# A nanobody against a WYL domain-containing protein

The starting design is a nanobody modelled against a mostly helical patch of a WYL domain-containing protein from Oscillatoriales.

Target: MFNEKTIEKIRASIFIALGDKDFFTRSQLLEALNRTGLKISSSQFTRDVELLSQCNIKGFTHFKYDKGYDRKSCEAMIAYRSLATSRGRAQAVYHLNTIIDLLEDNDNEQRSDYTTIECEATTVC

Starting nanobody: QVQLVESGGGLVRTGGSLRLSCAASGSLSGDLYFKWYRQAPGLQREWIATITDEGNTSYASSVEGRFTGSRENEETVYLYLNNLEPEDTAVYYCEVFDIRTLRSYWGQGTQVTVSS

Here is the predicted structure of the unmutated complex.
């Protein structure tokens, strides 16, 4: 269960990291994460990308060989890392699609699709 | 209504150390990120450190390993500058970022001068 402060912190991180940009290279997104206090190593970044690719995360598009990330992919990466840092990996993966839905809505409409937040069986976090 | 006070700047020899502080007061939510920047003469302002509301820290590569940020409490942070070099000479600025309102507040800056 996520409180309003958790959503506020994720929204703030996205705002700080991305500003008005819609596309980031790997190095640009790593630097943006660093500036928000969500610093991770290059190898951890790769593991985050692989994990999100395997977990059917809404809006996330993995571009082979680090060609870059569109805005929705950047938002998913930031939300995931923020949740993983505060709540641990398992909780972050479990709730990420619900959090993404909440971030897209200014109105706090309930979405009854948490049955779709299960990762594939091979991606146990 | 929000006030920021940076302090701790001064003149120091190469290899020396300083501690900068940043204290915020006024109408803030209490969930504050602190960020340190510096601006050398003729250059653009450079981000150098972030201290989150929970006390986590991150640094620009140019200062990592030499500078350390810490959080004293909800309103006050420090930046420890070690092994200073002449190229660290700059005005150092603190930014308080309120994560609820997405507003930033800036101090006046504190001068750090590193002599040979």
């Amino acid at each position: 269960m996520f409180n309003e402060k958790t959503i506020e912190k994720i929204r703030a991180s996205i705002f700080i990291a991305l500003g008005d940009k819609d596309f980031f290279t790997r190095s640009q997104l790593l630097e943006a994460l660093n500036r928000t206090g969500l610093k991770i190593s290059s190898s951890q970044f790769t593991r985050d990308v692989e994990l999100l690719s395997q977990c059917n995360i809404k809006g996330f598009t993995h571009f082979k060989y680090d060609k870059g990330y569109d805005r929705k992919s950047c938002e998913a990466m930031i939300a995931y890392r923020s949740l993983a840092t505060s709540r641990g990996r398992a909780q972050a993966v479990y709730h990420l699609n619900t959090i993404i839905d909440l971030l897209e809505d200014n109105d706090n409409e309930q979405r009854s699709d948490y049955t779709t937040i299960e990762c594939e069986a091979t991606t146990v976090c | 209504q929000v006030q920021l006070v940076e302090s701790g700047g001064g003149l120091v020899r190469t290899g020396g150390s300083l501690r900068l502080s940043c204290a915020a007061s006024g109408s803030l939510s209490g969930d504050l990120y602190f960020k340190w920047y510096r601006q050398a003469p003729g250059l653009q302002r450079e981000w150098i450190a972030t201290i989150t509301d929970e006390g986590n820290t991150s640094y620009a590569s140019s200062v990592e390993g030499r500078f350390t940020g810490s959080r004293e409490n909800e309103e006050t942070v420090y930046l420890y500058l070690n092994n200073l070099e002449p190229e660290d000479t700059a005005v150092y600025y603190c930014e308080v970022f309120d994560i609820r309102t997405l507003r930033s507040y800036w101090g006046q800056g504190t001068q750090v001068t590193v002599s040979s």

All structures and binding effects here are computed, not measured. Numbering is sequential along each chain, and residues are the binder's unless marked as the target's.

Acidic side chains in CDR1 and CDR2 pair with target Lys5 and Lys9, while CDR3 covers target Ala12, Phe15 and Ile16. CDR2 and the framework also meet target Asn34, Arg35 and Lys39. Each variant is made from and compared with the reference, the best design so far.

## CDR2 and the target's lysines

Would you keep the D31L/D53E/S58N variant or drop it?

Prediction: Drop it; modelled binding suffers greatly. The changes replace side chains that form salt bridges with target Lys5 and Lys9 and a hydrogen bond to the backbone of target Asn34. The variant cannot be placed reliably, so its contacts are unknown.

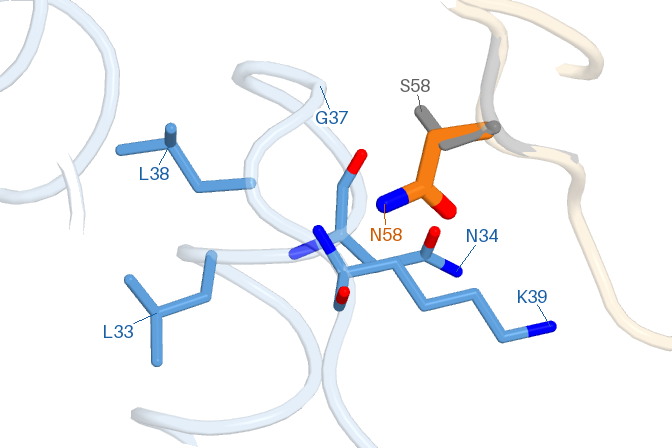
S58N, overlaid on the reference pose near target Asn34 and Gly37, with the old side chain gray, the new one orange and target residues blue. Each close-up shows one of several predicted models, with close polar atoms joined by dashes; the text counts only contacts that most of the models share.

Would you expect Y59D to help this binder engage the target?

Prediction: No, modelled engagement seems unaffected, and the reference stays. Asp59 keeps the backbone hydrogen bond to target Asn34 and pairs with target Lys39. Glu64 loses that same lysine, so one salt bridge probably just replaces another.

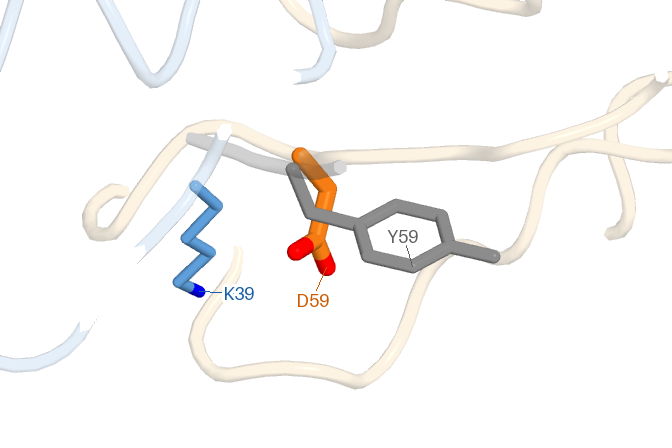
Y59D beside target Lys39.

## The loops around the target's first helix

With F97V, is binding tightened or loosened?

Prediction: Tightened, by the look of the model, and this becomes the reference. Phe97 lies against target Ala12, Phe15 and Ile16, whereas Val97 reaches only the last. Lost contacts do not explain a gain, though the smaller side chain may fit more comfortably.

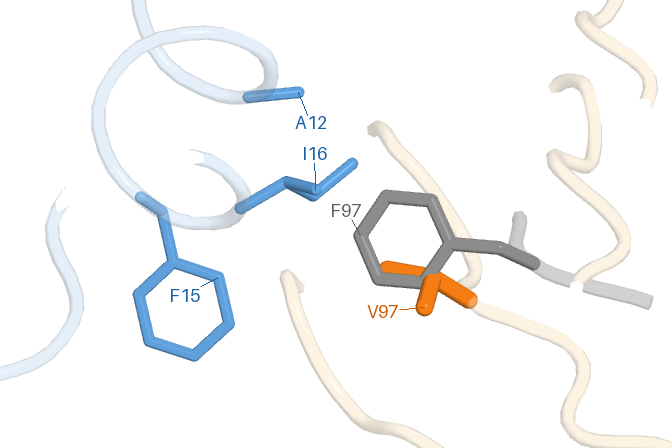
F97V with target Ala12, Phe15 and Ile16.

Is T52N/E54N/I99V better, worse or a tie?

Prediction: Better, and all three changes carry forward. Asn52 hydrogen-bonds to the backbone of target Thr36, which threonine only grazes, and Tyr33 now bonds there too. Asn54 trades a salt bridge for a hydrogen bond to target Lys9, which pairs with Asp31 in place of Asp53. Val99 adds contact with target Glu8. No single change can take the credit.

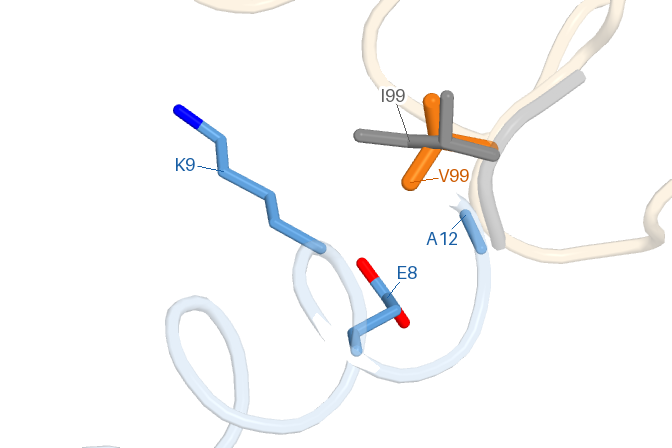
I99V with target Glu8, Lys9 and Ala12.

Is Y33F/N54D/V99I likely to gain or lose affinity?

Prediction: It is expected to lose a great deal. Phe33 lacks the hydroxyl that bonds to target Thr36, and Ile99 loses target Glu8. Target Lys9 leaves Asp31 for Asp53 and Asp54, so new salt bridges do not guarantee a better design.

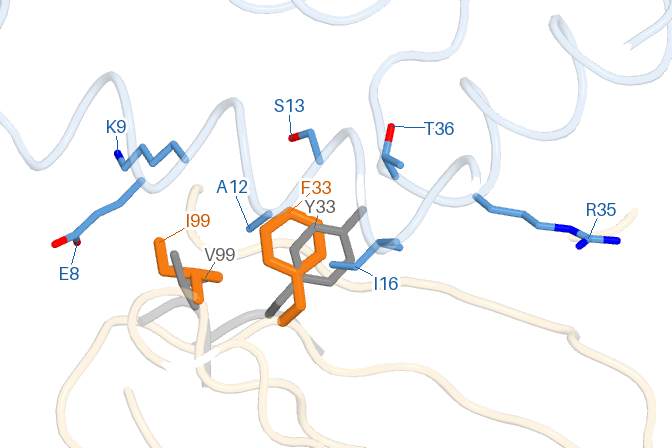
Y33F/V99I with target Glu8, Ala12, Ile16 and Thr36.

## Around the target's loop

Will N52S/N56G let the binder engage the target more strongly?

Prediction: No, far less strongly in the model. Neither smaller residue holds a steady contact, and both Asn52's and Tyr33's hydrogen bonds to target Thr36 disappear. Serine may be too short to reach that backbone.

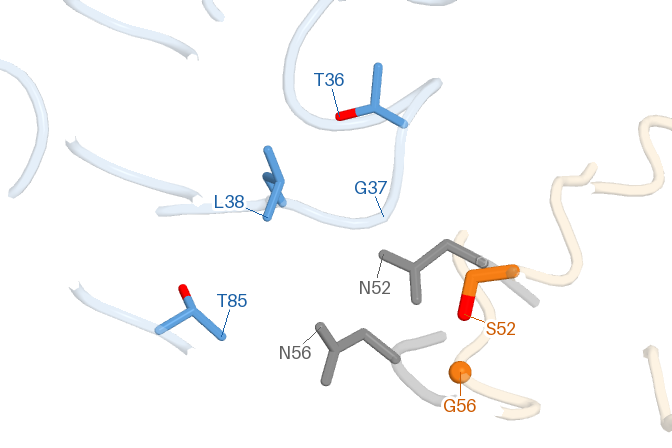
N52S/N56G near target Thr36, Gly37 and Thr85.

Would you keep K35I/S58G or drop it?

Prediction: Keep it; computed binding improves, making this the reference. Ile35, like the lysine, only brushes target Ile16, and Gly58 gives up hydrogen bonds to the backbone of target Asn34 and Gly37. Meanwhile Asn56 settles against target Gly37, and Asp53 regains target Lys9. Removing a positive charge near target Arg35 may help, as may a closer fit of CDR2.

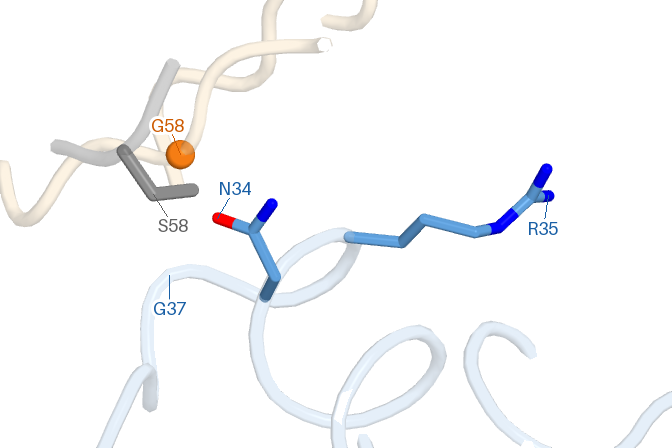
S58G beside target Asn34, Arg35 and Gly37.

## CDR3 and its neighbouring loops

Would you expect N52D/R100F to help engagement?

Prediction: No, it is expected to hinder engagement severely. Phe100 rests against target Lys5 and Glu8 but cannot replace arginine's salt bridge to the glutamate. Asp52 loses the bond to target Thr36, plausibly because it lacks asparagine's hydrogen-bond donor. Asp31 and Asn54 also release target Lys9.

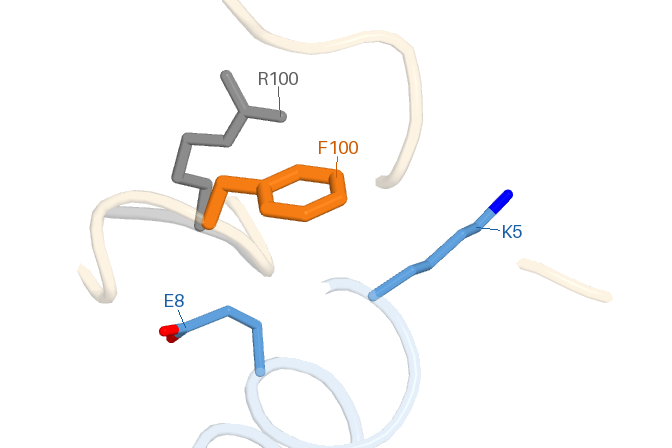
R100F with target Lys5 and Glu8.

With N54D/V99L/L102V, is binding tightened or loosened?

Prediction: Greatly loosened, going by the model. Asp54 pairs with target Lys9 while Asp31 loses it, and Leu99 no longer touches target Glu8. Val102 still meets target Ala12 and Phe15. An extra acid beside Asp53 or a poorer CDR3 fit could be responsible.

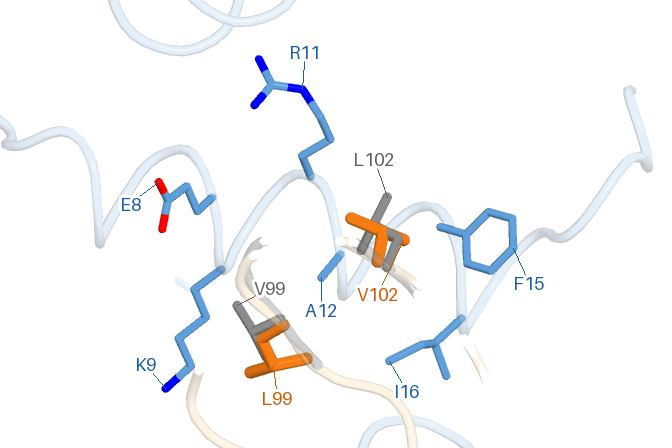
V99L/L102V with target Glu8, Lys9, Ala12 and Phe15.

Which tag suits Y33F/T57A/V99I: better, worse or tie?

Prediction: Worse. Phe33 keeps the ring's packing but loses hydrogen bonds to target Ser13 and Thr36. Ala57, like threonine, hardly reaches target Gly37. Ile99 again loses target Glu8, suggesting that valine fits this spot better.

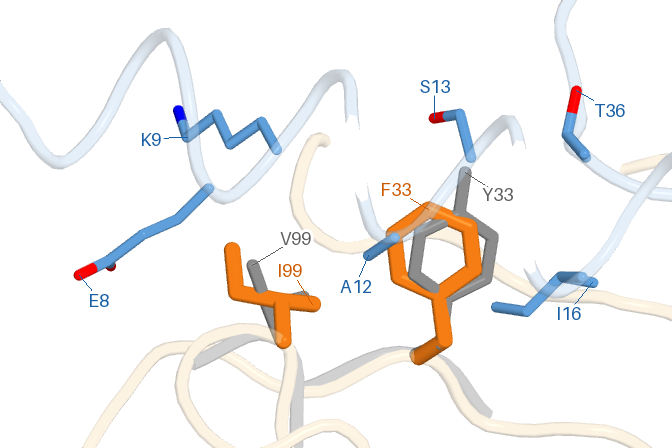
Y33F/V99I with target Glu8, Ser13, Ile16 and Thr36.

## CDR1 and its surroundings

Is D31Y/N52Y/V99W likely to gain or lose affinity?

Prediction: A large loss is expected. Bulky rings replace small residues that engage target Lys5, Lys9, Ala12 and Thr36. Crowding is plausible, but no dependable binding arrangement emerges to show it.

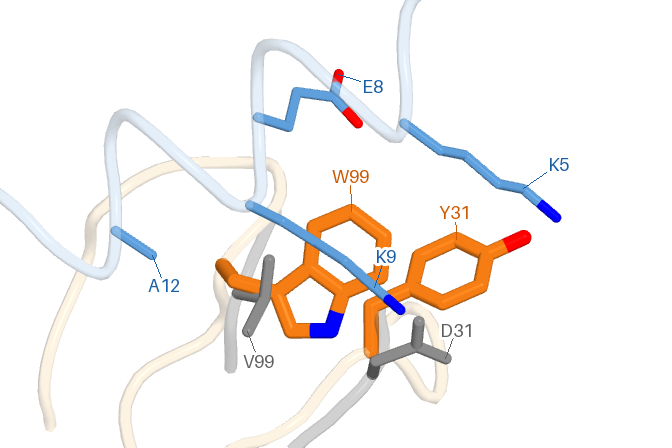
D31Y/V99W near target Lys5, Glu8, Lys9 and Ala12.

Will I35Y/N56T let the binder engage more strongly?

Prediction: No, modelled engagement is much weaker. Tyr35 makes fuller contact with target Ile16, but Thr56 loses target Gly37, and Tyr33 loses both its packing and its hydrogen bond with target Thr36. The new ring may displace its neighbour.

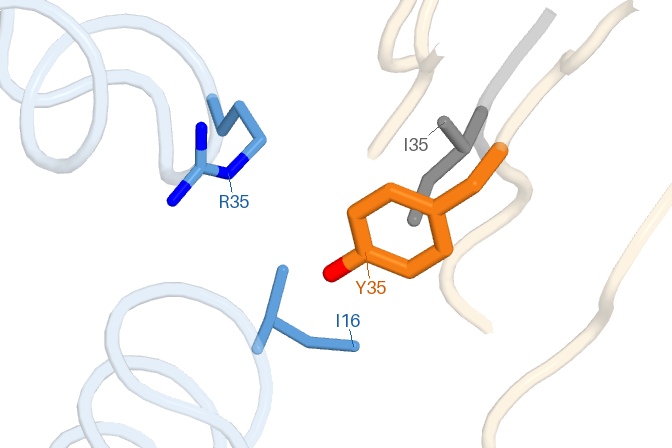
I35Y with target Ile16 and Arg35.

Would you keep D31Y/L102Y or drop it?

Prediction: Drop it; predicted binding suffers badly. Tyr31 touches target Lys5 and Lys9 without the charge to pair with them. Tyr102 keeps target Phe15 but exchanges target Ala12 for Arg11, and Val99 loses target Glu8. Either change could be costly.

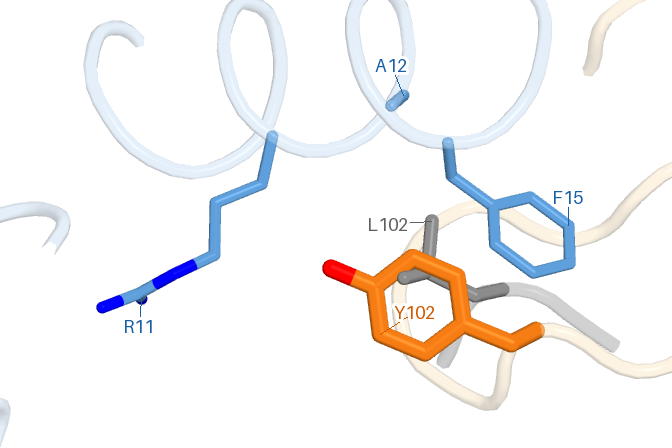
L102Y with target Arg11, Ala12 and Phe15.

Would you expect Y33F alone to help?

Prediction: No, computed engagement is about the same, so Tyr33 stays. The ring still lies against target Ile16 and Thr36, while its hydrogen bonds vanish, as does the bridge from Asp31 to target Lys9. Those bonds appear dispensable here, which points to the accompanying changes in the earlier Y33F variants.

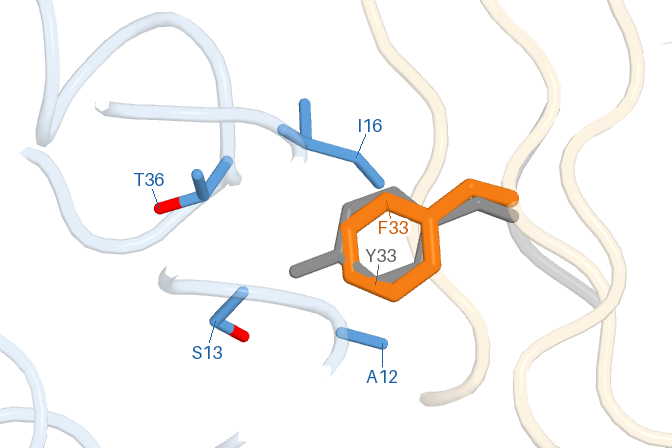
Y33F with target Ser13, Ile16 and Thr36.

## The flanks of CDR2 and CDR3

With T50E/V99Y/L102N, is binding tightened or loosened?

Prediction: Sharply loosened in the model, with no trustworthy placement from which to read contacts. In the reference, Thr50 bonds to the backbone of target Arg35, while Val99 and Leu102 cover target Ala12. Added charge, bulk or polarity may suit these sites poorly.

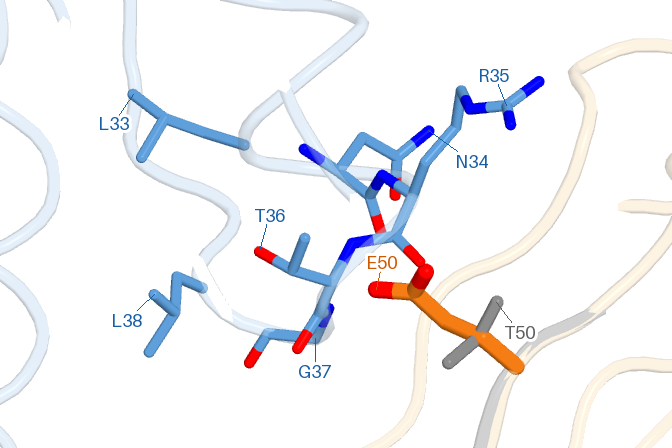
T50E, overlaid on the reference pose near target Asn34, Arg35 and Thr36.

Is L102F better, worse or a tie?

Prediction: Far worse. Leu102 contacts target Ala12 and Phe15, whereas Phe102 meets target Arg11 and Ala12. Tyr33 also loses its bond to target Thr36. Since both side chains at 102 are hydrophobic, this lone change suggests that shape matters here.

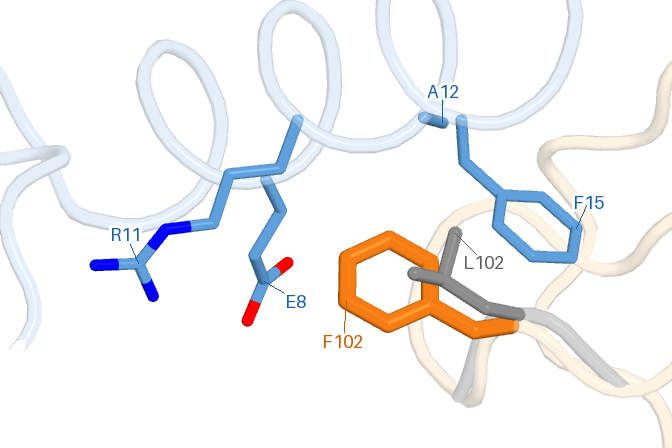
L102F with target Arg11, Ala12 and Phe15.

## The whole interface

The best design carries K35I/T52N/E54N/S58G/F97V/I99V and is predicted to bind far better than the start.

Final nanobody: QVQLVESGGGLVRTGGSLRLSCAASGSLSGDLYFIWYRQAPGLQREWIATINDNGNTGYASSVEGRFTGSRENEETVYLYLNNLEPEDTAVYYCEVVDVRTLRSYWGQGTQVTVSS

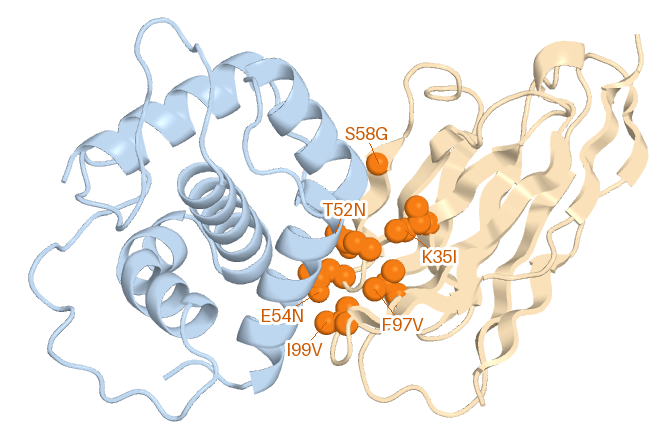
The final complex, with the target pale blue, the binder pale orange and side chains that differ from the start as orange spheres.

Along the target's first helix, the predictions favor modest aliphatic side chains: Val97 against target Ile16, Val99 against target Ala12, and Leu102 against target Ala12 and Phe15. Single changes support the choices at 97 and 102, while the case for 99 rests on combinations.

Around that patch, they favor complementary polar groups: Asp31 for target Lys5 and Lys9, Asp53 and neutral Asn54 for target Lys9, and Arg100 for target Glu8. Near target Arg35 to Gly37, the favored design uses Thr50 and Asn52 to bond to the backbone, with Asn56 and a ring at 33 for packing. Ile35 and Gly58 are favored as a pair. Most of these preferences are likewise inferred from combined changes.

The predictions argue against phenylalanine at 97 or 102 and, less directly, against bulkier residues at 35 or 99, aspartate at 52 or 54, and removing the charges at 31 and 100.